# Mutations in a nanobody designed against the antitoxin HigA

Target, the HTH-type transcriptional regulator and antitoxin HigA from Bacteroidota: MSDNQKWYLLINGAEYDQAAKRYEEVKRAPKGTLEHREKLLLAHLISYYENKTISLPELDPIELIKIRMDEMGMKPADLAKLYGNKGNISKVLNYHRSLSIDMIRLFSEKLRIPAELLIKDYPLKSETE

Starting nanobody, numbered sequentially along the chain: EVQLVESGGGLVQPGGSLTLSCAASGFTFREYTMAWYRQAPGKKRELVAGIRGIVRTLYMDSVKGRFTISRDNAKNSVYLQMNSLRAEDTAVYYCARALSLSRSPSYVLHWGQGTLVTVSS

In silico complex, binder last:
């Protein structure tokens, strides 16, 4: 006779790993069994933990821009042509100036990045300039 | 460097099956949504299936019940089991690393090089 399995909200990686292991063991349990009901509970607990703790990687807007440029084969000069103010592009890409609203609109359109990912706050480099 | 390397494409008769695999490296694999997209000649690249974590999936309607996405976080791999293949499934299939479970390719950070699946009629 197995002890009663007691599942609670998952609060750390070890509990998550334990739940994920058990989910794999019971994921094919037939409907109408206790194991199937356990599978359903585990799916909810695991999904909740994953949604809460799988933060999007902490990619700031500049990192996203650079990733997309690399995928598209674009160089900073290409962005400078599109924006029309070449002096600011280098400073923005090097964290010396923040993205302006006009830059966010342009980059969202041209680099196909959702604007909500570009409006996030992020730290700039030292104010020694 | 992020790499996504697809394999398993090929020629198959209608009604047949294929399994696509994608080996991932250069990032913390378990933290990202992984997906398969496809692009047929003359068409836009479209989501086929996505998986976030181990339990949350999303499928395009035309493949539900025929295709199954899965992942193995220990092997940094994502798979697409394709059954009951049809001529309209002919396309280049791309593995994708994404920020979220979304139908929009705007949330894709990296693409693989693609693997061709041809379903002859």
């Amino acid at each position: 006779m197995s002890d009663n399995q007691k599942w609670y909200l998952l609060i750390n990686g070890a509990e998550y790993d334990q739940a994920a292991k058990r989910y794999e063991e019971v994921k094919r349990a037939p409907k109408g069994t206790l194991e199937h009901r356990e599978k359903l509970l585990l799916a909810h607990l695991i999904s909740y933990y994953e949604n809460k703790t799988i933060s999007l990687p902490e990619l700031d807007p500049i990192e996203l821009i650079k990733i997309r440029m690399d995928e598209m084969g674009m160089k900073p000069a290409d962005l400078a042509k599109l924006y029309g103010n070449k002096g600011n592009i280098s400073k923005v890409l090097n964290y010396h100036r923040s993205l302006s609203i006009d830059m966010i609109r342009l980059f969202s359109e041209k680099l196909r990045i959702p604007a909500e990912l570009l409006i996030k706050d992020y730290p700039l480099k030292s104010e020694t300039e | 460097e992020v790499q996504l390397v697809e394999s398993g494409g090929g020629l198959v008769q209608p009604g047949g099956s294929l399994t696509l695999s994608c080996a991932a490296s250069g990032f913390t694999f378990r933290e990202y949504t992984m997906a398969w997209y496809r692009q047929a000649p003359g068409k836009k690249r479209e989501l086929v299936a996505g998986i976030r974590g181990i339990v949350r999936t999303l499928y395009m309607d035309s493949v539900k019940g025929r295709f199954t996405i899965s992942r193995d976080n220990a092997k940094n791999s994502v798979y697409l089991q394709m059954n009951s293949l049809r001529a309209e499934d002919t396309a280049v299939y791309y593995c994708a690393r994404a920020l979220s479970l979304s139908r929009s390719p705007s949330y894709v950070l990296h693409w693989g090089q693609g693997t061709l699946v041809t379903v002859s009629s």

Every structure and every effect on binding described here was computed, not measured.

## Serine in place of Arg52, alanine in place of Leu109

Serine in place of Arg52, with alanine in place of Leu109, was a predicted loser for binding against the starting design, which remained the current lead. In CDR2, Arg52 had hydrogen-bonded to the backbone of target Ile54, while Leu109 in CDR3 had rested against target Leu59 and Ile67. The variant could not be placed reliably on HigA. Both replacements were probably too short to keep those contacts, but either could have caused the loss.

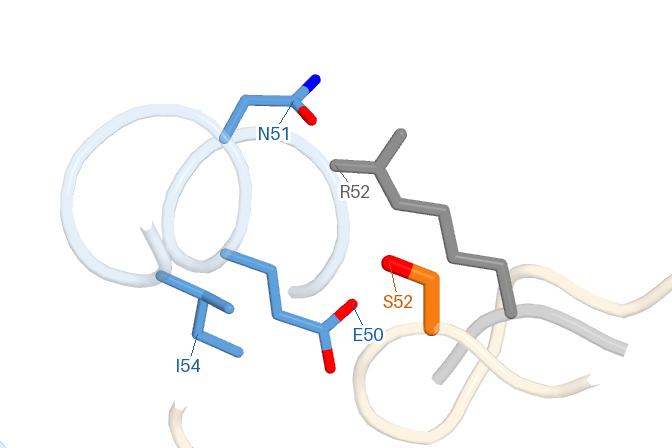
Serine in place of Arg52 near target Glu50, Asn51 and Ile54, with the old side chain gray, the new one orange and target residues blue. In every panel, a dashed line is a polar contact in that particular model; only those that persist from model to model count as bonds in the text.

## Glutamate in place of Ile54, phenylalanine in place of Leu99

What glutamate in place of binder Ile54 and phenylalanine in place of Leu99 produced was weaker predicted binding. The CDR2 isoleucine had touched target Ala20 and made a backbone hydrogen bond to target Glu50. Leu99, in CDR3, had lain against target Leu56 and Pro57. No dependable binding geometry emerged, so a charge in a nonpolar contact and an oversized ring were only plausible explanations.

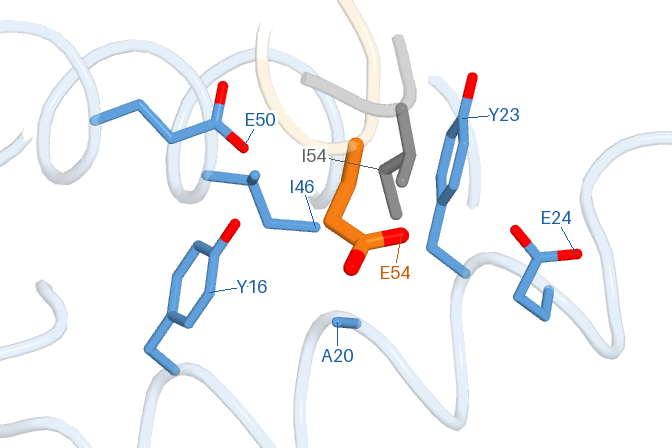
Glutamate in place of binder Ile54, with target Tyr16, Ala20, Tyr23, Glu24, Ile46 and Glu50.

## Leucine in place of Val55

The mutant with leucine in place of Val55 was expected to bind about as well as the current lead, and was not kept. This CDR2 valine had nestled against target Tyr23, Ile46 and Ser47. Leucine preserved the hydrophobic character, which may explain the tolerance, although the modelled complex was too uncertain to show how it fitted.

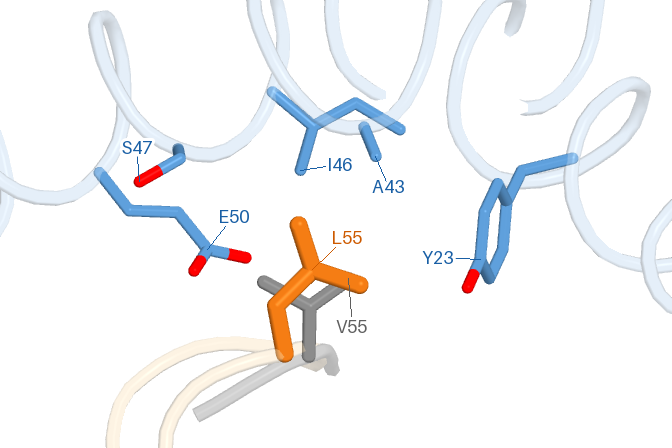
Leucine in place of Val55, with target Tyr23, Ala43, Ile46, Ser47 and Glu50.

## Valine in place of Tyr32

For valine in place of Tyr32, the computed call was weakened binding. The CDR1 tyrosine had leaned on target Pro57, and aromatic rings often pair well with proline. The variant's position on HigA was unresolved, but a short, branched side chain probably could not replace the broad face of the ring.

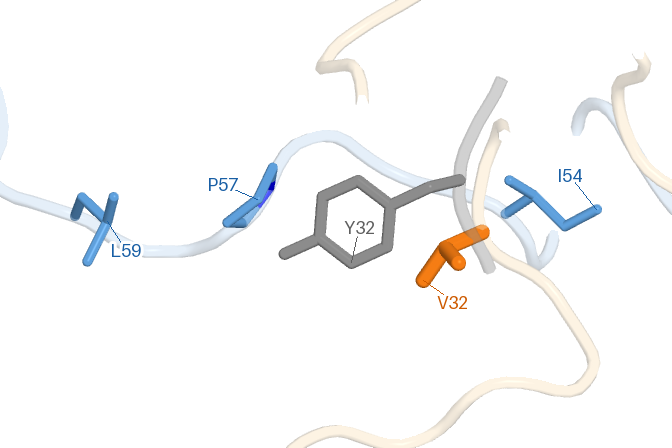
Valine in place of Tyr32, with target Ile54, Pro57 and Leu59.

## Tryptophan in place of Tyr32, aspartate in place of Ser106

With tryptophan in place of Tyr32 and aspartate in place of Ser106, the binder showed a predicted gain in affinity and became the current lead. The larger ring of Trp32 kept the contact with target Pro57 and also reached Leu59.

In CDR3, Asp106 retained serine's backbone hydrogen bond to target Arg68 and its contact with Pro114. It traded a hydrogen bond to the backbone of target Arg112 for packing and a salt bridge with that residue. Wider nonpolar coverage and complementary charge could both have helped, and neither mutation was tested alone.

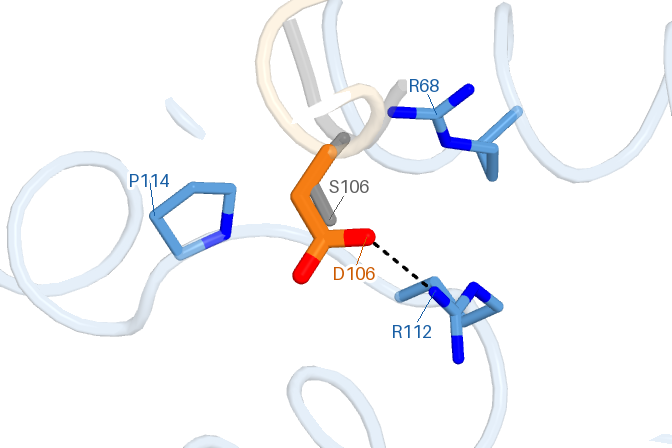
Aspartate in place of Ser106, with target Arg68, Arg112 and Pro114.

## Asparagine in place of Ser100, glutamate in place of Asp106

Asparagine in place of Ser100, with glutamate in place of Asp106, counted as neutral for predicted binding, and neither was retained. Ser100 in CDR3 had only grazed target Leu56, and asparagine found no lasting partner. Glu106 kept the backbone bond to target Arg68 and the contact with Pro114, but lost the packing and salt bridge with Arg112. This suggested that the salt bridge was dispensable.

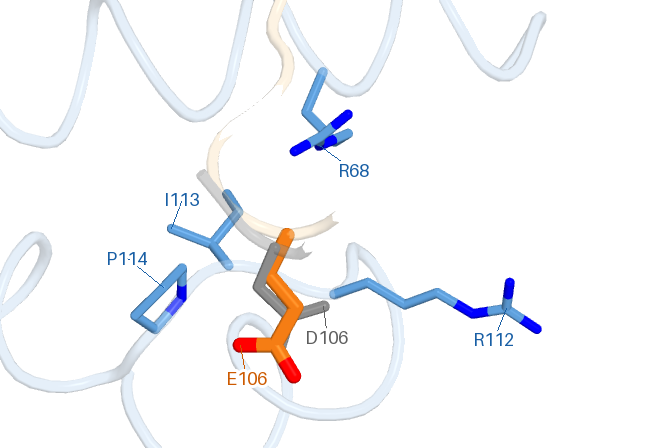
Glutamate in place of Asp106, with target Arg68, Arg112, Ile113 and Pro114.

## Glutamine in place of Glu31, arginine in place of Pro105

Glutamine in place of Glu31 and arginine in place of Pro105 produced tighter predicted binding, and both entered the current lead. Glu31 in CDR1 had pressed against target Pro57, whereas glutamine only brushed target Ile54, Ser55 and Pro57. In CDR3, proline's faint contact with target Arg68 gave way to an arginine near the like-charged target Arg112. These local changes did not explain the gain, although binder Leu109 picked up a potentially useful contact with target Leu64.

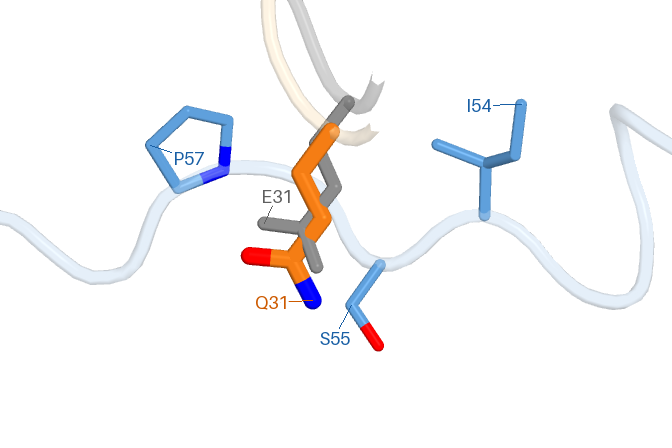
Glutamine in place of Glu31, with target Ile54, Ser55 and Pro57.

## Valine in place of Gln31, asparagine in place of Ile54

The mutant with valine in place of Gln31 and asparagine in place of binder Ile54 was expected to bind far less avidly than the current lead. Gln31 had made only glancing contacts, but the isoleucine had sat against target Ala20 and Ile46, its backbone bonded to Glu50. No trustworthy complex was obtained. As with glutamate earlier, a polar residue may have suited this nonpolar patch poorly, though both variants carried a second mutation.

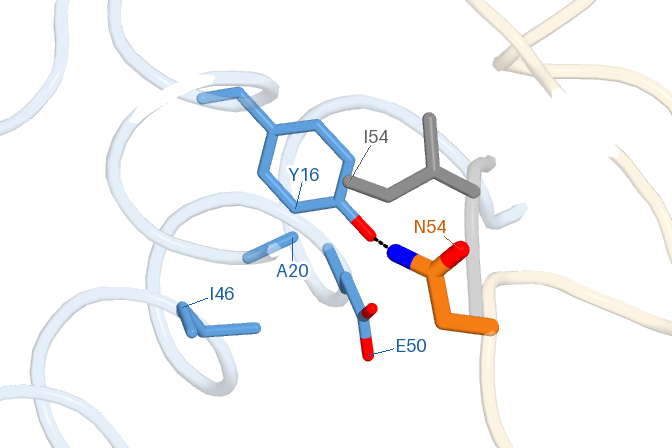
Asparagine in place of binder Ile54, with target Tyr16, Ala20, Ile46 and Glu50.

## Tyrosine in place of Gly53

The computed verdict on tyrosine in place of Gly53 was weakened binding relative to the current lead. The CDR2 glycine had scarcely reached target Glu50 and Ile54. Tyrosine packed against both and hydrogen-bonded to the latter's backbone, while binder Trp111 gained a contact with target Glu71. However, binder Ile54 lost its contact with target Ile46. The ring may have shifted its neighbour, at a cost that the added contacts did not repay.

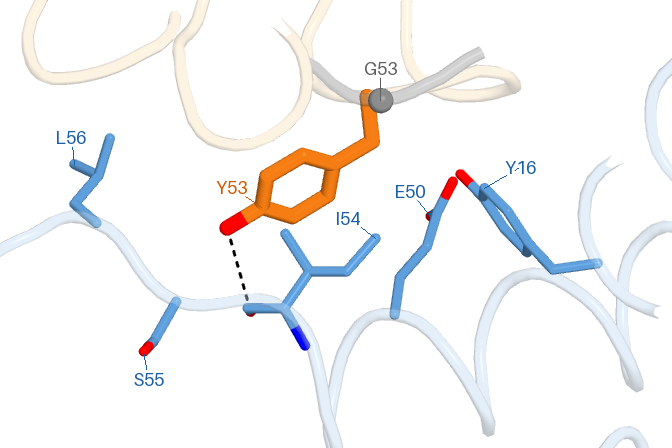
Tyrosine in place of Gly53, with target Tyr16, Glu50, Ile54, Ser55 and Leu56.

## Serine in place of Ala98, proline in place of Arg105

With serine in place of Ala98 and proline in place of Arg105, predicted affinity was roughly level with the current lead, which stayed unchanged. Neither residue at CDR3 position 98 engaged HigA consistently. Restoring proline removed the positive charge near target Arg112 and recovered the light touch on Arg68. Arg105 therefore seemed inessential to the earlier gain, although the accompanying serine left some doubt.

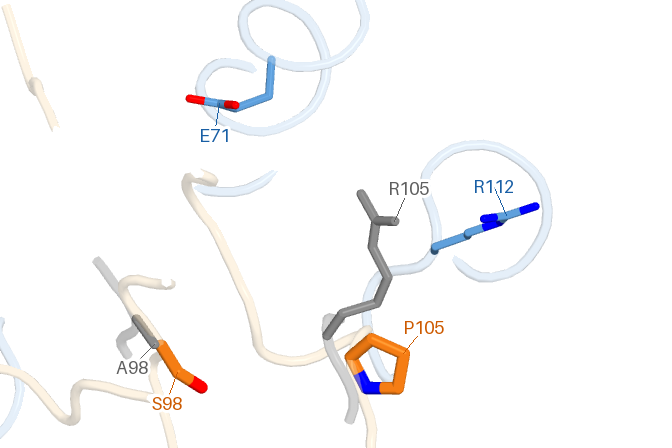
Proline in place of Arg105 and serine in place of Ala98, with target Glu71 and Arg112.

## Methionine in place of Arg52, phenylalanine in place of Tyr107

Methionine in place of Arg52, with phenylalanine in place of Tyr107, was a predicted loser by a wide margin. In the current lead, Arg52 hydrogen-bonded to target Asn51, while Tyr107 in CDR3 lay against target Pro114 and Leu117 and hydrogen-bonded to Glu116. The variant had no reliable placement. Both mutations kept bulk but removed hydrogen-bonding groups, suggesting that polar chemistry mattered at one or both sites.

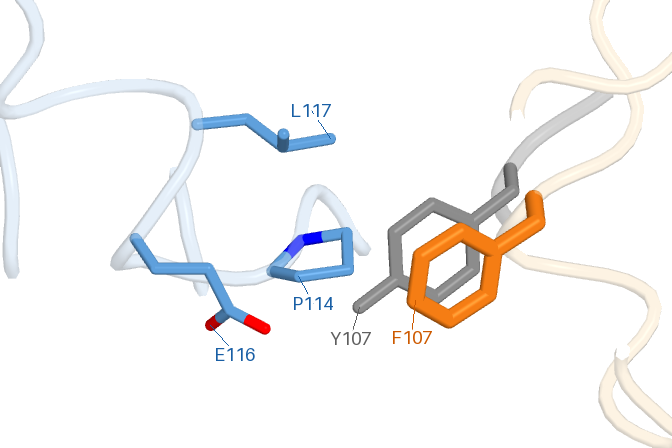
Phenylalanine in place of Tyr107, with target Pro114, Glu116 and Leu117.

## Leucine in place of Tyr107

What leucine in place of Tyr107 produced was weaker modelled binding. Leucine still touched target Pro114, but lost the contact with Leu117 and the hydrogen bond to Glu116. Binder Asp106 also came away from target Pro114. This single mutation supported a role for tyrosine itself, probably through the reach of its ring, its hydroxyl, or both.

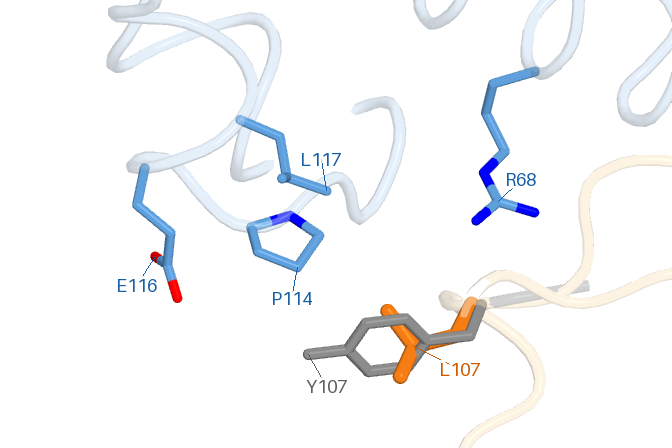
Leucine in place of Tyr107, with target Arg68, Pro114, Glu116 and Leu117.

## Aspartate in place of Thr28

The mutant with aspartate in place of Thr28 was predicted to bind much as the current lead did, and was set aside. Neither side chain at this CDR1 position made persistent contact with HigA, which may explain the indifference. Binder Gln31 gained a hydrogen bond to the backbone of target Ser55, without evident benefit.

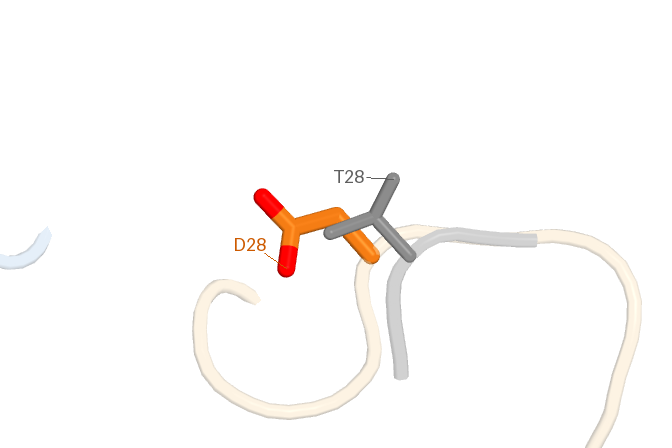
Aspartate in place of Thr28, with no target residue near enough to draw.

## Histidine in place of Arg56, aspartate in place of Ser104

For histidine in place of Arg56 and aspartate in place of Ser104, the computed call was essentially unchanged binding, and neither was carried forward. Arg56 in CDR2 had hydrogen-bonded to target Asn51. Histidine instead touched and hydrogen-bonded to target Ser47, one helical turn away, so one polar contact may have compensated for another. CDR3 position 104 had no regular partner before or after.

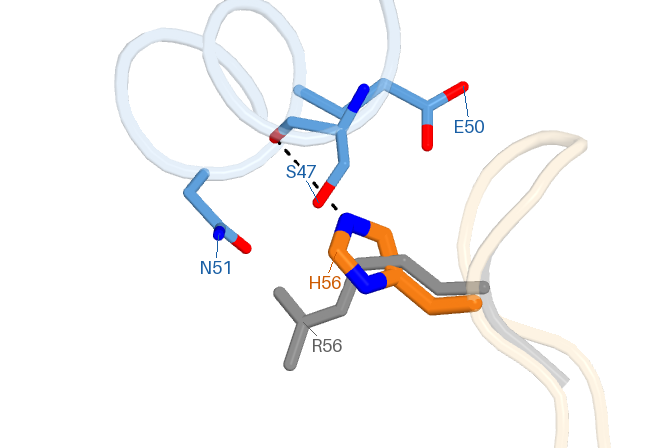
Histidine in place of Arg56, with target Ser47, Glu50 and Asn51.

## Valine in place of Thr33

With valine in place of Thr33, the binder gained predicted affinity and became the current lead. Neither residue at this CDR1 position held a contact with HigA, so the interface offered no direct explanation. Exchanging a hydroxyl for a methyl might have improved packing within the nanobody beside Trp32.

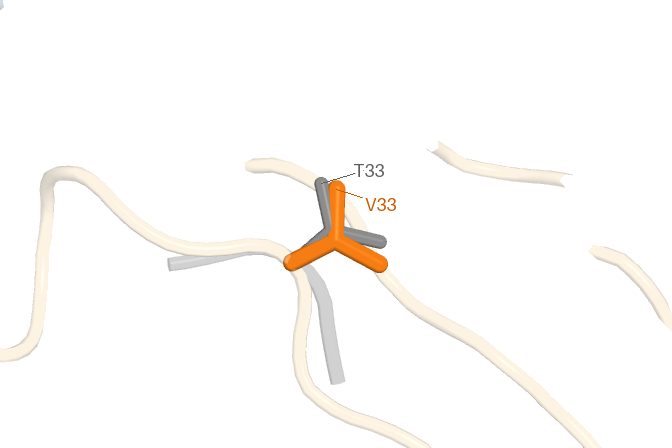
Valine in place of Thr33, with no target residue close enough to show.

## Alanine in place of Val108

Alanine in place of Val108 was a predicted winner over the current lead and was kept. Both residues at this CDR3 position hydrogen-bonded to target Arg68 through their backbone, so the contacts did not account for the gain. A smaller, unbranched side chain may have let the loop settle more easily.

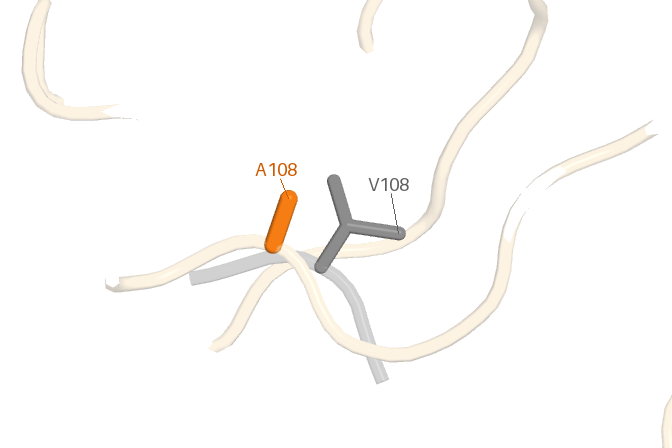
Alanine in place of Val108, with no target residue within drawing range.

## The resulting design

The last variant was the best overall, with far better predicted binding than the start and an interface modelled with moderate confidence. It carried the new residues Gln31, Trp32, Val33, Arg105, Asp106 and Ala108.

Final sequence: EVQLVESGGGLVQPGGSLTLSCAASGFTFRQWVMAWYRQAPGKKRELVAGIRGIVRTLYMDSVKGRFTISRDNAKNSVYLQMNSLRAEDTAVYYCARALSLSRSRDYALHWGQGTLVTVSS

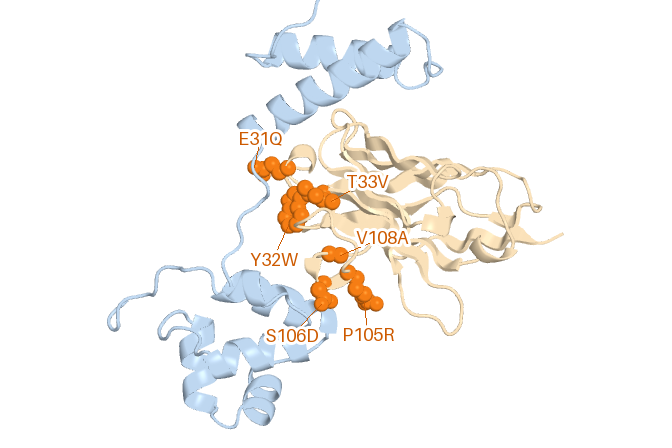
The whole final complex, with HigA pale blue, the nanobody pale orange and side chains that differ from the start as orange spheres.

## What the predictions favored against HigA

In CDR2, the predictions favored aliphatic residues at binder positions 54 and 55, facing the helical patch of target Ala20, Tyr23, Ala43 and Ile46. Beside them, glycine was preferred to tyrosine at 53, and either arginine or histidine supplied a hydrogen bond at 56. Arg52 appeared worth keeping, although it was never changed alone. Target Pro57 was covered by a large aromatic residue at binder position 32, supported by Gln31 and Leu99.

In CDR3, the clearest preference was for Tyr107, against target Pro114, Glu116 and Leu117. The backbones of binder residues 106 and 108 held target Arg68, with an acidic side chain accepted at 106 and alanine favored over valine at 108. Binder Leu109 and His110 covered target Leu64 and Ile67, respectively. Outside the direct contacts, valine was preferred to threonine at binder position 33.

The predictions argued against a small side chain at 32, a bulky ring at 53 and loss of tyrosine at 107. On the less certain evidence of paired mutations, they also disfavored polar residues at 54, phenylalanine at 99 and alanine at 109.